# Single replacements in an antibody Fv modelled against a cyanobacterial ferredoxin domain protein

Target, a (2Fe-2S) ferredoxin domain-containing protein from Cyanophyceae: MVENSQVERRLLVCQNRTCRKQGSAKILAAFQAFDTPNIAVEKSGCLGQCGNGPMVLVLPEEIWYSHVHIDKVSAVVEKHLLGGVPVKKMLYS

Starting antibody Fv: VH: QVQLQESGPGLVKPSQTLSLTCSFSGFSLSEKDMGVGWIRQPSGKGLEWLAHIYWDDDKSYNPSLKSRLTISKDTSKNQVSLKITSVTAADTAVYFCAHEYRGRRRPGYWGQGTLVTVSS VL: DIQMTQSTSSLSASVGDRVTITCRASQSVYYSLNWYQQKPGKAVKLLIYYTSYLHSGVPSRFSGSGSGTDYTLTISSLQQEDFATYFCQQGQDLPYTFGQGTKLEIK

Computed backbone of the complex, before any changes:
């Protein structure tokens, strides 16, 4: 695991066609609406599992979430991004 | 400490099957998300990813070599094997195996490589 | 397949120099871009994953940046042990593909 406290964290929301049909454009916007100044919220292409979308990847930890619908966005932000603890029930497996 | 070591025949004649073994320690393919990939480097050329296999026997192959590749694992021995059929001089390369973790989409820790020469 | 291009095949530099190596993808790889170091007779070593994150044990003089199709590896103050060949690799699509390599040589 890389130890670098100056490195910008990223949350990537898949915007591939399949994920967009599952609403990922709204999910990207929902994440971007939170005030997370040390976390860049960006779009991504196919994360390799778009049938399980909306797919979200958190860096540098390389934690994948699947089925990230609107009702789950706040849990990811509050527990993982701000609280430092991945939301285990949402992990892609 | 993750460690991997390749073994192979050194010299293979054209049209024969090349068999390689990766022996590793520091992880097991009984563990979720663990995998091993194979990469080769022809002399004076770049790196070419060949295949990977994961703990659950999920496999992927480079389509440029199509049906000539077979990857398999022996979990109890901490070994992964790669076979390349119908070899030609173009298959002369240093062959590496590497640890891959599912979802990270890259070779992580690499072995030191083993040279395989295809020659008459 | 996504083609990865390192336009510079060889680069000469001196200890203490700041060195930048570039990598271009034939299509967007969305930060899924890794950097490796290869020395003769040694295992290939992962340096940077997902554009900018240092792999365990990699000195802080290494850094990465980029987005879309254009990515860079920077060594802020070159050390004797940094003379090697450097490869980029995309992980966006299978098969994973590598740049052709940039050999960093002592001037």
């Amino acid at each position: 695991m890389v130890e670098n406290s100056q490195v910008e964290r990223r949350l990537l929301v898949c915007q591939n066609r399949t994920c967009r049909k599952q609403g990922s454009a709204k999910i990207l916007a929902a994440f971007q609406a939170f005030d997370t100044p040390n976390i860049a919220v960006e779009k991504s292409g196919c994360l390799g599992q778009c049938g399980n979308g909306p797919m979200v990847l958190v860096l540098p930890e390389e934690i994948w979430y699947s089925h990230v619908h609107i009702d789950k966005v706040s849990a990811v932000v509050e527990k993982h991004l701000l609280g430092g603890v991945p939301v285990k029930k949402m992990l892609y497996s | 400490q993750v460690q991997l070591q390749e073994s192979g025949p050194g010299l293979v004649k054209p049209s024969q099957t090349l068999s390689l073994t990766c022996s590793f320690s520091g992880f097991s393919l009984s563990e979720k998300d663990m995998g091993v990939g194979w990469i080769r480097q022809p002399s004076g050329k770049g790196l070419e990813w060949l295949a990977h296999i994961y703990w659950d026997d999920d496999k992927s192959y480079n389509p440029s070599l199509k049906s000539r590749l077979t990857i398999s694992k022996d979990t109890s021995k901490n070994q992964v094997s790669l076979k390349i059929t119908s070899v030609t001089a173009a298959d002369t390369a240093v062959y590496f195996c590497a640890h891959e973790y599912r979802g990270r989409r890259r070779p992580g820790y690499w072995g030191q490589g083993t040279l395989v020469t295809v020659s008459s | 397949d996504i083609q990865m291009t390192q336009s510079t095949s060889s680069l000469s530099a001196s200890v203490g120099d700041r060195v930048t190596i570039t990598c271009r993808a034939s299509q967007s790889v969305y930060y899924s871009l890794n950097w490796y170091q290869q020395k003769p007779g040694k295992a290939v070593k992962l340096l940077i994953y997902y554009t900018s994150y240092l792999h365990s044990g990699v000195p802080s003089r290494f850094s990465g940046s980029g987005s879309g199709t254009d990515y860079t590896l920077t060594i802020s103050s070159l050390q004797q042990e940094d003379f090697a060949t450097y490869f980029c690799q995309q992980g966006q699509d299978l098969p994973y593909t590598f740049g052709q390599g940039t050999k960093l040589e002592i001037k």

The site lay across several target strands and their adjoining loops. On the target strands, the hydrophobic L12, L57, L59 and W64 were accompanied by the charged R10, E42 and E62, while the loops offered backbone groups at E8, C46, L47 and P60. Residues are numbered sequentially along each chain, not by an antibody convention.

In the starting design, heavy-chain R104 and R106 formed salt bridges with target E62, and heavy-chain R105 lay against target L47 and W64. Light-chain Y30, Y31, Y49, Y50 and Y53 covered much of the remaining site. All structures and binding effects described here were computed, so they are plausible estimates and not experimental measurements. Each mutant was made from, and compared with, the best design up to that point, called the current lead.

## Heavy-chain R104Y

Heavy-chain R104Y, in CDR-H3, ranked far lower than the starting design, which remained the current lead. The arginine had both rested against target E62 and formed a salt bridge with it. The tyrosine mutant could not be placed reliably, so its contacts are unknown, but the loss of a positive charge beside the glutamate is a likely cause.

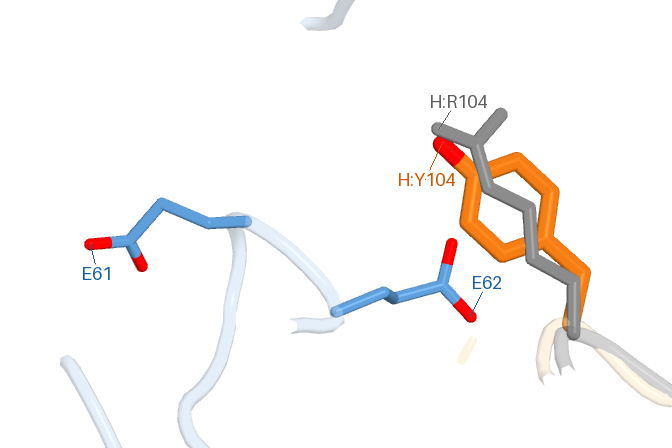
Heavy-chain R104Y overlaid on the earlier design's pose, with the old side chain in gray, the new one in orange and target E61 and E62 in blue. Dashes in these pictures mark polar contacts in a single prediction; only those that persist from model to model count as bonds in the text.

## Heavy-chain G103L

With heavy-chain G103L, also in CDR-H3, the modelled interaction became stronger, and this mutant became the current lead. Glycine had only grazed target W64. Leucine packed against target W64 and Y92 and made a hydrogen bond to W64 through its own backbone. A branched hydrophobic side chain probably covered aromatic surface that glycine had left open.

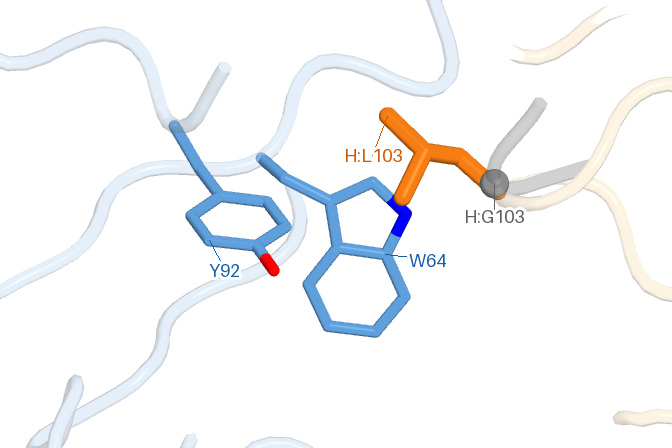
Heavy-chain G103L beside target W64 and Y92.

## Light-chain Y53R

The CDR-L2 mutant light-chain Y53R was predicted to bind much more weakly and was set aside. The tyrosine had contacted target V7, E8, L59 and P60, with hydrogen bonds to the backbone of target E8 and R10 and to the R10 side chain. No dependable pose emerged for the mutant. A flexible, charged arginine presumably could not reproduce tyrosine's combination of flat packing surface and well-placed hydroxyl.

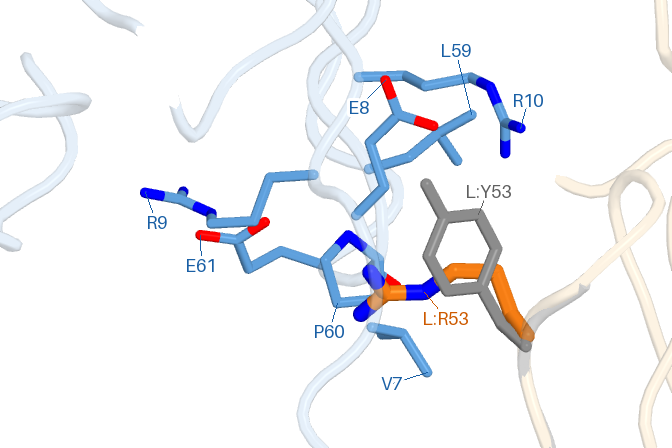
Light-chain Y53R superimposed on the earlier design's pose, with target V7 to R10 and L59 to E61.

## Light-chain Y50R

Light-chain Y50R, in the same loop, had a strongly negative predicted effect and was not kept. The tyrosine ring had lain on target L57 and L59, whereas the arrangement of the mutant complex was uncertain. These strand leucines offer nothing to compensate a buried charge, which may explain why arginine suited them poorly.

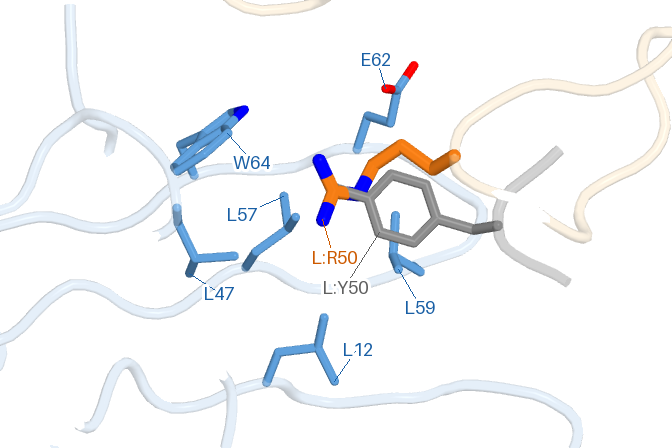
Light-chain Y50R among target L12, L47, L57, L59, E62 and W64.

## Light-chain Y49D

The framework replacement light-chain Y49D ranked far below the current lead and was discarded. Tyrosine had hydrogen-bonded to the backbone of target P60 and leaned against target E62. The mutant gave no trustworthy binding geometry. Aspartate removed the ring and would have brought a negative charge near the target glutamate, and either change could have contributed.

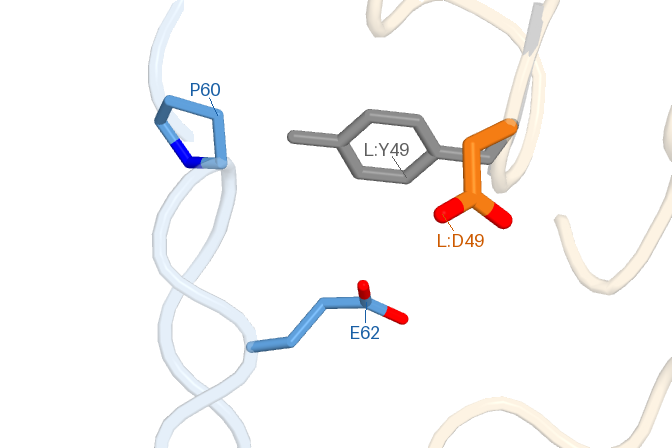
Light-chain Y49D laid onto the earlier design's pose near target P60 and E62.

## Light-chain Y49F

Light-chain Y49F left predicted binding essentially unchanged, and the current lead retained its tyrosine. Phenylalanine gave up the hydrogen bond to the target P60 backbone but packed against both target P60 and E62. Taken with the aspartate mutant, this suggested that the ring mattered more here than the hydroxyl.

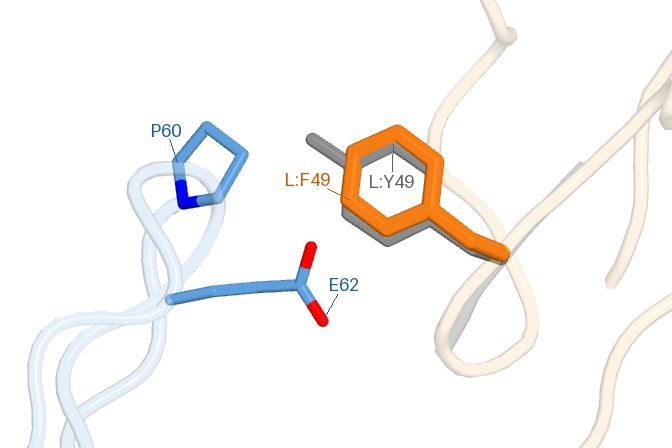
Light-chain Y49F next to target P60 and E62.

## Light-chain Y53D

The modelled interaction weakened sharply with light-chain Y53D, so the current lead stood. As with arginine at this position, the complex could not be modelled with confidence. Aspartate is probably too short and polar to span the target surface from V7 to P60 while reaching the backbone of target E8 and R10. That both charges fared badly pointed to the loss of tyrosine itself.

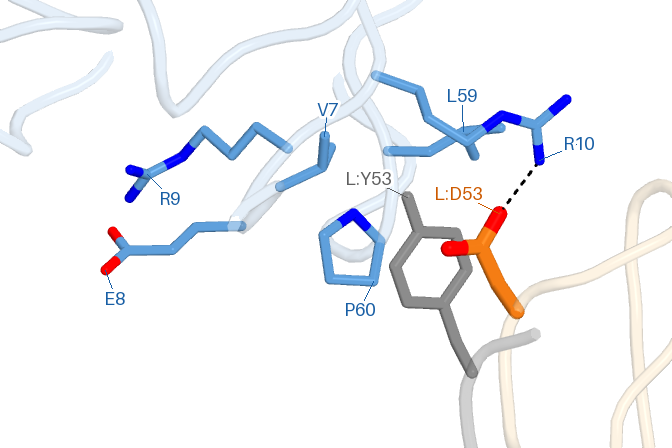
Light-chain Y53D with target V7 to R10, L59 and P60.

## Light-chain S52A

Light-chain S52A, in CDR-L2, ranked higher and was carried forward alongside heavy-chain G103L. Serine had hydrogen-bonded to target R10, whereas alanine made only glancing contact with target N4, V7 and R10. Neighbouring light-chain Y53 also lost its packing on target E8 and its hydrogen bond to the target R10 side chain. These losses do not explain the gain, although exposed hydrogen bonds often contribute little because water competes for them.

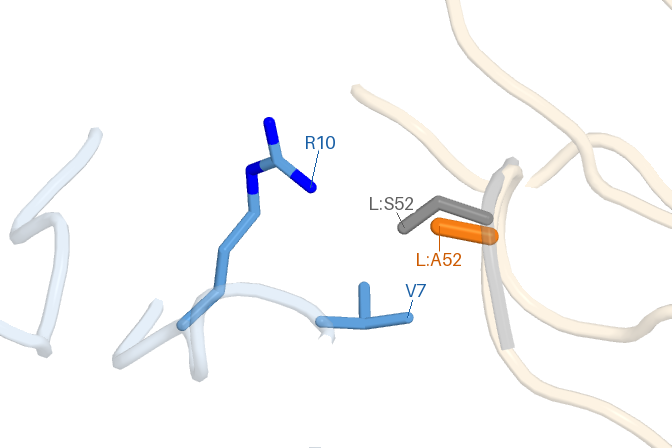
Light-chain S52A near target V7 and R10.

## Light-chain Y31G

The predicted effect of light-chain Y31G, in CDR-L1, was negative, and the replacement was dropped. Tyrosine had covered target R10, L12 and E42, but glycine kept no persistent contact. Elsewhere, heavy-chain R105 lost its hydrogen bond to the target C46 backbone and its packing on target L47, and light-chain Y53 lost its bond to the target R10 backbone. The ring may therefore have helped to seat both chains.

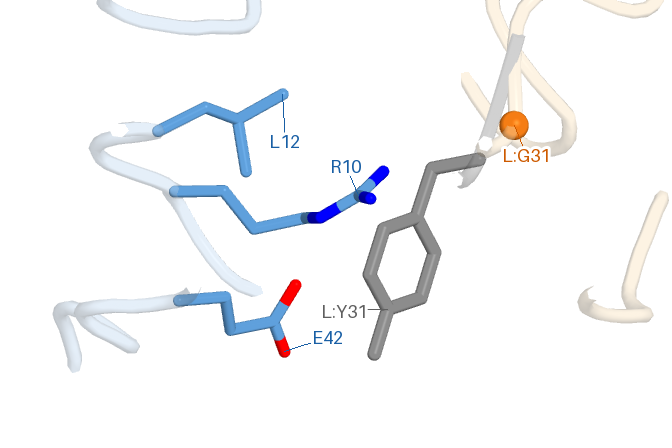
Light-chain Y31G facing target R10, L12 and E42.

## Heavy-chain R106Y

Heavy-chain R106Y, in CDR-H3, was predicted to bind far more weakly than the current lead and was not adopted. Arginine had formed a salt bridge with target E62. Tyrosine still reached that glutamate, packing against it and forming a hydrogen bond. A neutral partner apparently could not stand in for the charge pair, even with contact preserved.

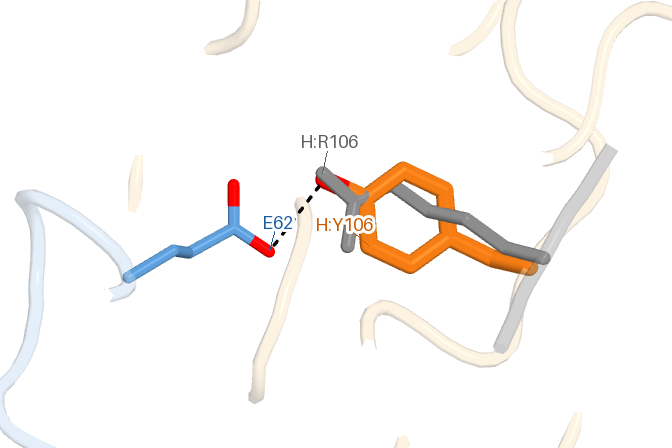
Heavy-chain R106Y beside target E62.

## Heavy-chain R102H

The CDR-H3 replacement heavy-chain R102H had a positive predicted effect and joined the current lead. Arginine had only brushed target Q49, Y92 and S93, and histidine was similarly peripheral to target Q49, W64 and Y92. The contacts offer no clear explanation. One possibility is that a compact, mostly neutral residue was easier to accommodate than a long cation with no salt bridge to the target.

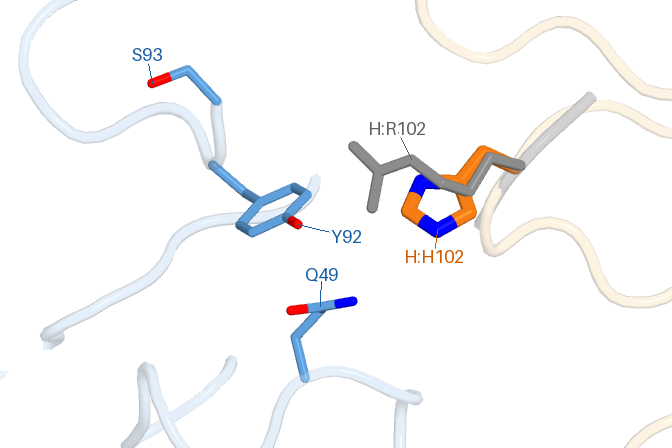
Heavy-chain R102H with target Q49, Y92 and S93.

## Light-chain A52S

Light-chain A52S, which restored the original serine, ranked lower, so alanine stayed. The hydrogen bonds from light-chain S52 and Y53 to the target R10 side chain returned. However, light-chain Y53 lost its packing on target N4 and its bond to the target R10 backbone, and the backbone of light-chain L54 no longer bonded to target N4. Serine thus seemed to favor engaging the arginine side chain at the expense of a better fit for the rest of CDR-L2.

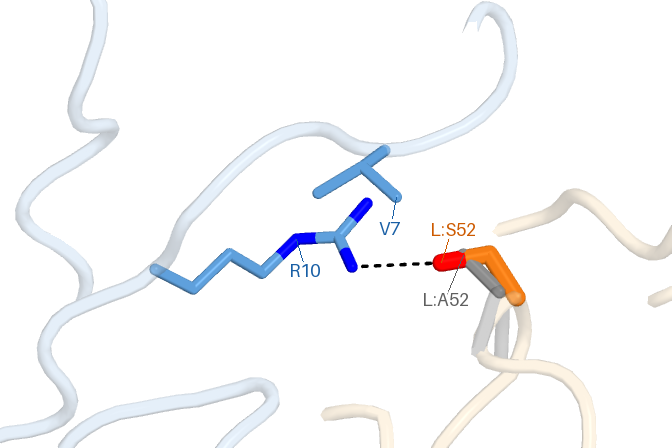
Light-chain A52S near target V7 and R10.

## Heavy-chain L103F

With heavy-chain L103F the modelled interaction became much weaker, and leucine was retained. In the current lead, leucine fitted against target G48, Q49, W64 and Y92. Phenylalanine kept all of these except G48, and light-chain Y50 lost its contact with target L12. The contact changes were modest for so large a drop, but the bigger, rigid ring may have fitted poorly and displaced neighbouring parts of the interface.

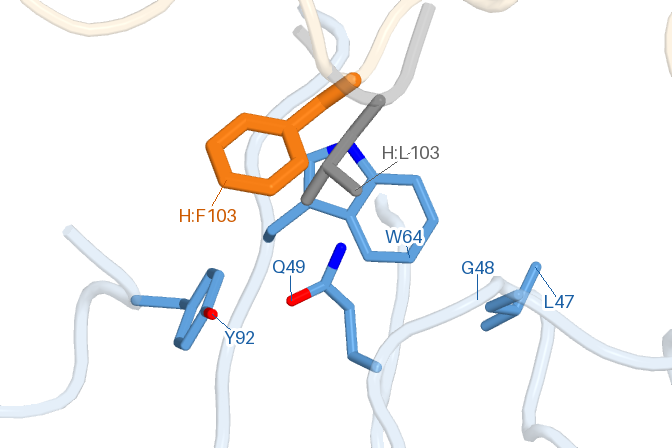
Heavy-chain L103F among target L47, G48, Q49, W64 and Y92.

## Light-chain Y53F

Light-chain Y53F ranked far lower and was not carried forward. Tyrosine had packed against target N4, V7, L59 and P60 while hydrogen-bonding to the backbone of target E8 and R10. Phenylalanine lay against target V7, R10, L59 and P60 but made neither bond, and the backbone bond from light-chain L54 to target N4 also disappeared. In contrast to light-chain position 49, this position appeared to need the hydroxyl as well as the ring.

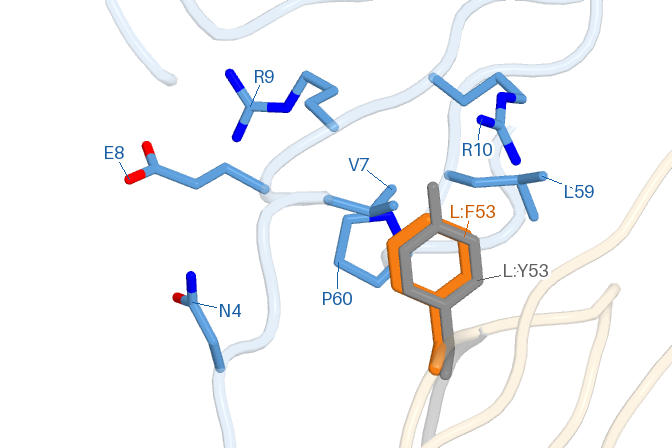
Light-chain Y53F with target N4, V7 to R10, L59 and P60.

## Heavy-chain L103N

Much weaker binding was predicted for heavy-chain L103N, leaving the current lead in place. Asparagine touched only target W64, giving up leucine's contacts with target G48, Q49 and Y92. Because asparagine is close to leucine in size but polar, this result and the phenylalanine mutant together suggested a need for both hydrophobicity and a suitable shape.

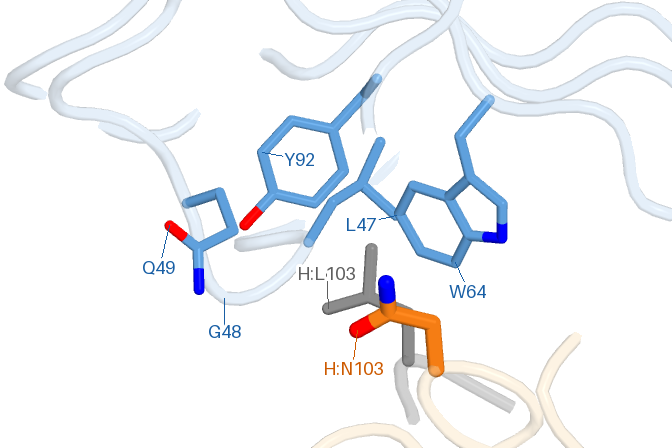
Heavy-chain L103N among target L47, G48, Q49, W64 and Y92.

## Light-chain Q92H

In CDR-L3, light-chain Q92H had a large negative predicted effect and was set aside. Glutamine had rested on target G45 and hydrogen-bonded to the backbone of target C46, whereas histidine kept only the G45 contact. Heavy-chain R105 also lost its bond to the target C46 backbone, and light-chain Y50 its packing on target L12. The imidazole probably could not position a hydrogen-bonding group as the flexible amide had.

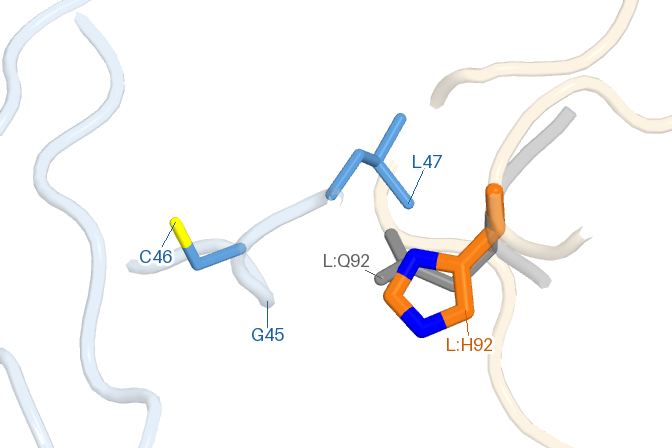
Light-chain Q92H beside target G45, C46 and L47.

## Light-chain Y31W

Light-chain Y31W ranked about level with the current lead and did not replace it. Tryptophan covered target R10, L12 and E42, just as tyrosine had. Given the decline with glycine, this patch seemed to favor a broad aromatic surface without discriminating between the two ring systems.

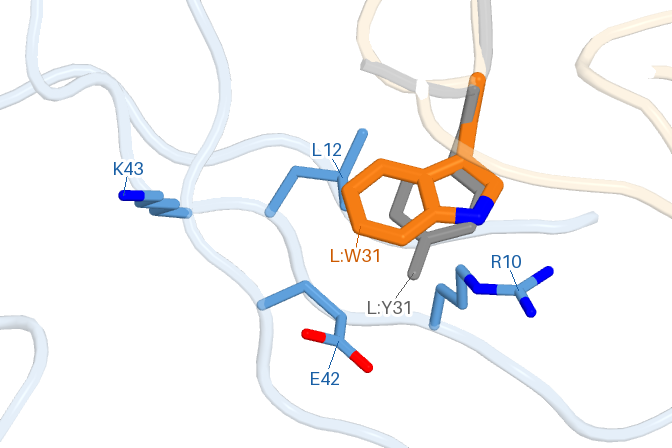
Light-chain Y31W facing target R10, L12, E42 and K43.

## Light-chain Q92K

The modelled interaction was far weaker with light-chain Q92K, and glutamine was kept. Lysine only skimmed target C46, losing both the backbone hydrogen bond and the packing on target G45. A new bond from heavy-chain K32 to the backbone of target S93 did not make up the difference. As with histidine, the likely cost was the loss of the amide's fit to this target loop.

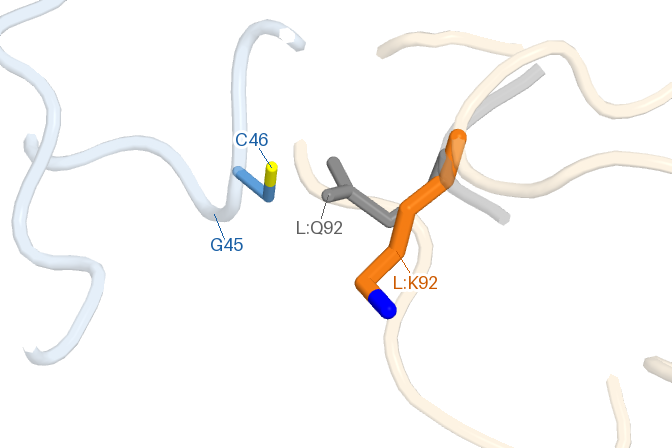
Light-chain Q92K beside target G45 and C46.

## The final design and the preferences of the target

The best design overall combined heavy-chain R102H/G103L with light-chain S52A. It ranked far higher than the starting design, and its interface was predicted with confidence.

Final antibody Fv: VH: QVQLQESGPGLVKPSQTLSLTCSFSGFSLSEKDMGVGWIRQPSGKGLEWLAHIYWDDDKSYNPSLKSRLTISKDTSKNQVSLKITSVTAADTAVYFCAHEYHLRRRPGYWGQGTLVTVSS VL: DIQMTQSTSSLSASVGDRVTITCRASQSVYYSLNWYQQKPGKAVKLLIYYTAYLHSGVPSRFSGSGSGTDYTLTISSLQQEDFATYFCQQGQDLPYTFGQGTKLEIK

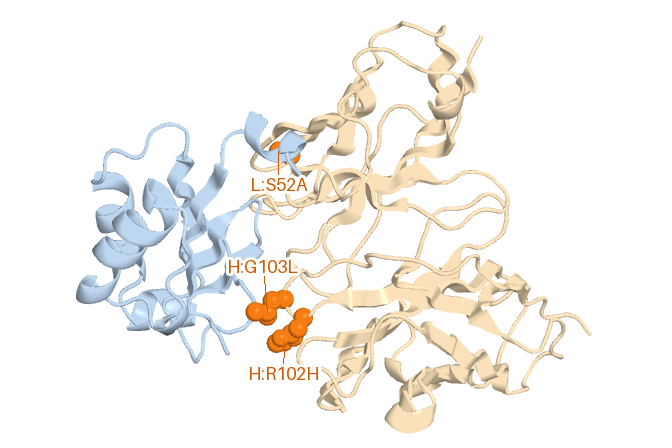
The whole final complex, with the target in pale blue, the Fv in pale orange and the side chains that differ from the start as orange spheres.

In the heavy chain, the predictions favored arginines at positions 104 and 106 to pair with target E62, and leucine at 103 to fit against target G48, Q49, W64 and Y92. Histidine was preferred to arginine at the peripheral position 102, for reasons that remained unclear.

In the light chain, they favored aromatic rings over the target strands and nearby loops: tyrosine or tryptophan at 31, tyrosine or phenylalanine at 49, and tyrosine at 50 against the target leucines. Positions 53 and 92 appeared to depend on precise hydrogen bonds to the target backbone, made by tyrosine to target E8 and R10 and by glutamine to target C46. At light-chain position 52, alanine ranked above serine in both backgrounds, despite serine's hydrogen bond.

The predictions argued against exchanging either partner of target E62 for tyrosine, placing charges at light-chain 49, 50 or 53, or removing the side chain at light-chain 31. They also disfavored a bulkier or polar residue at heavy-chain 103, and any of the tested replacements, however conservative, that broke the bonds from light-chain Y53 or Q92 to the target backbone.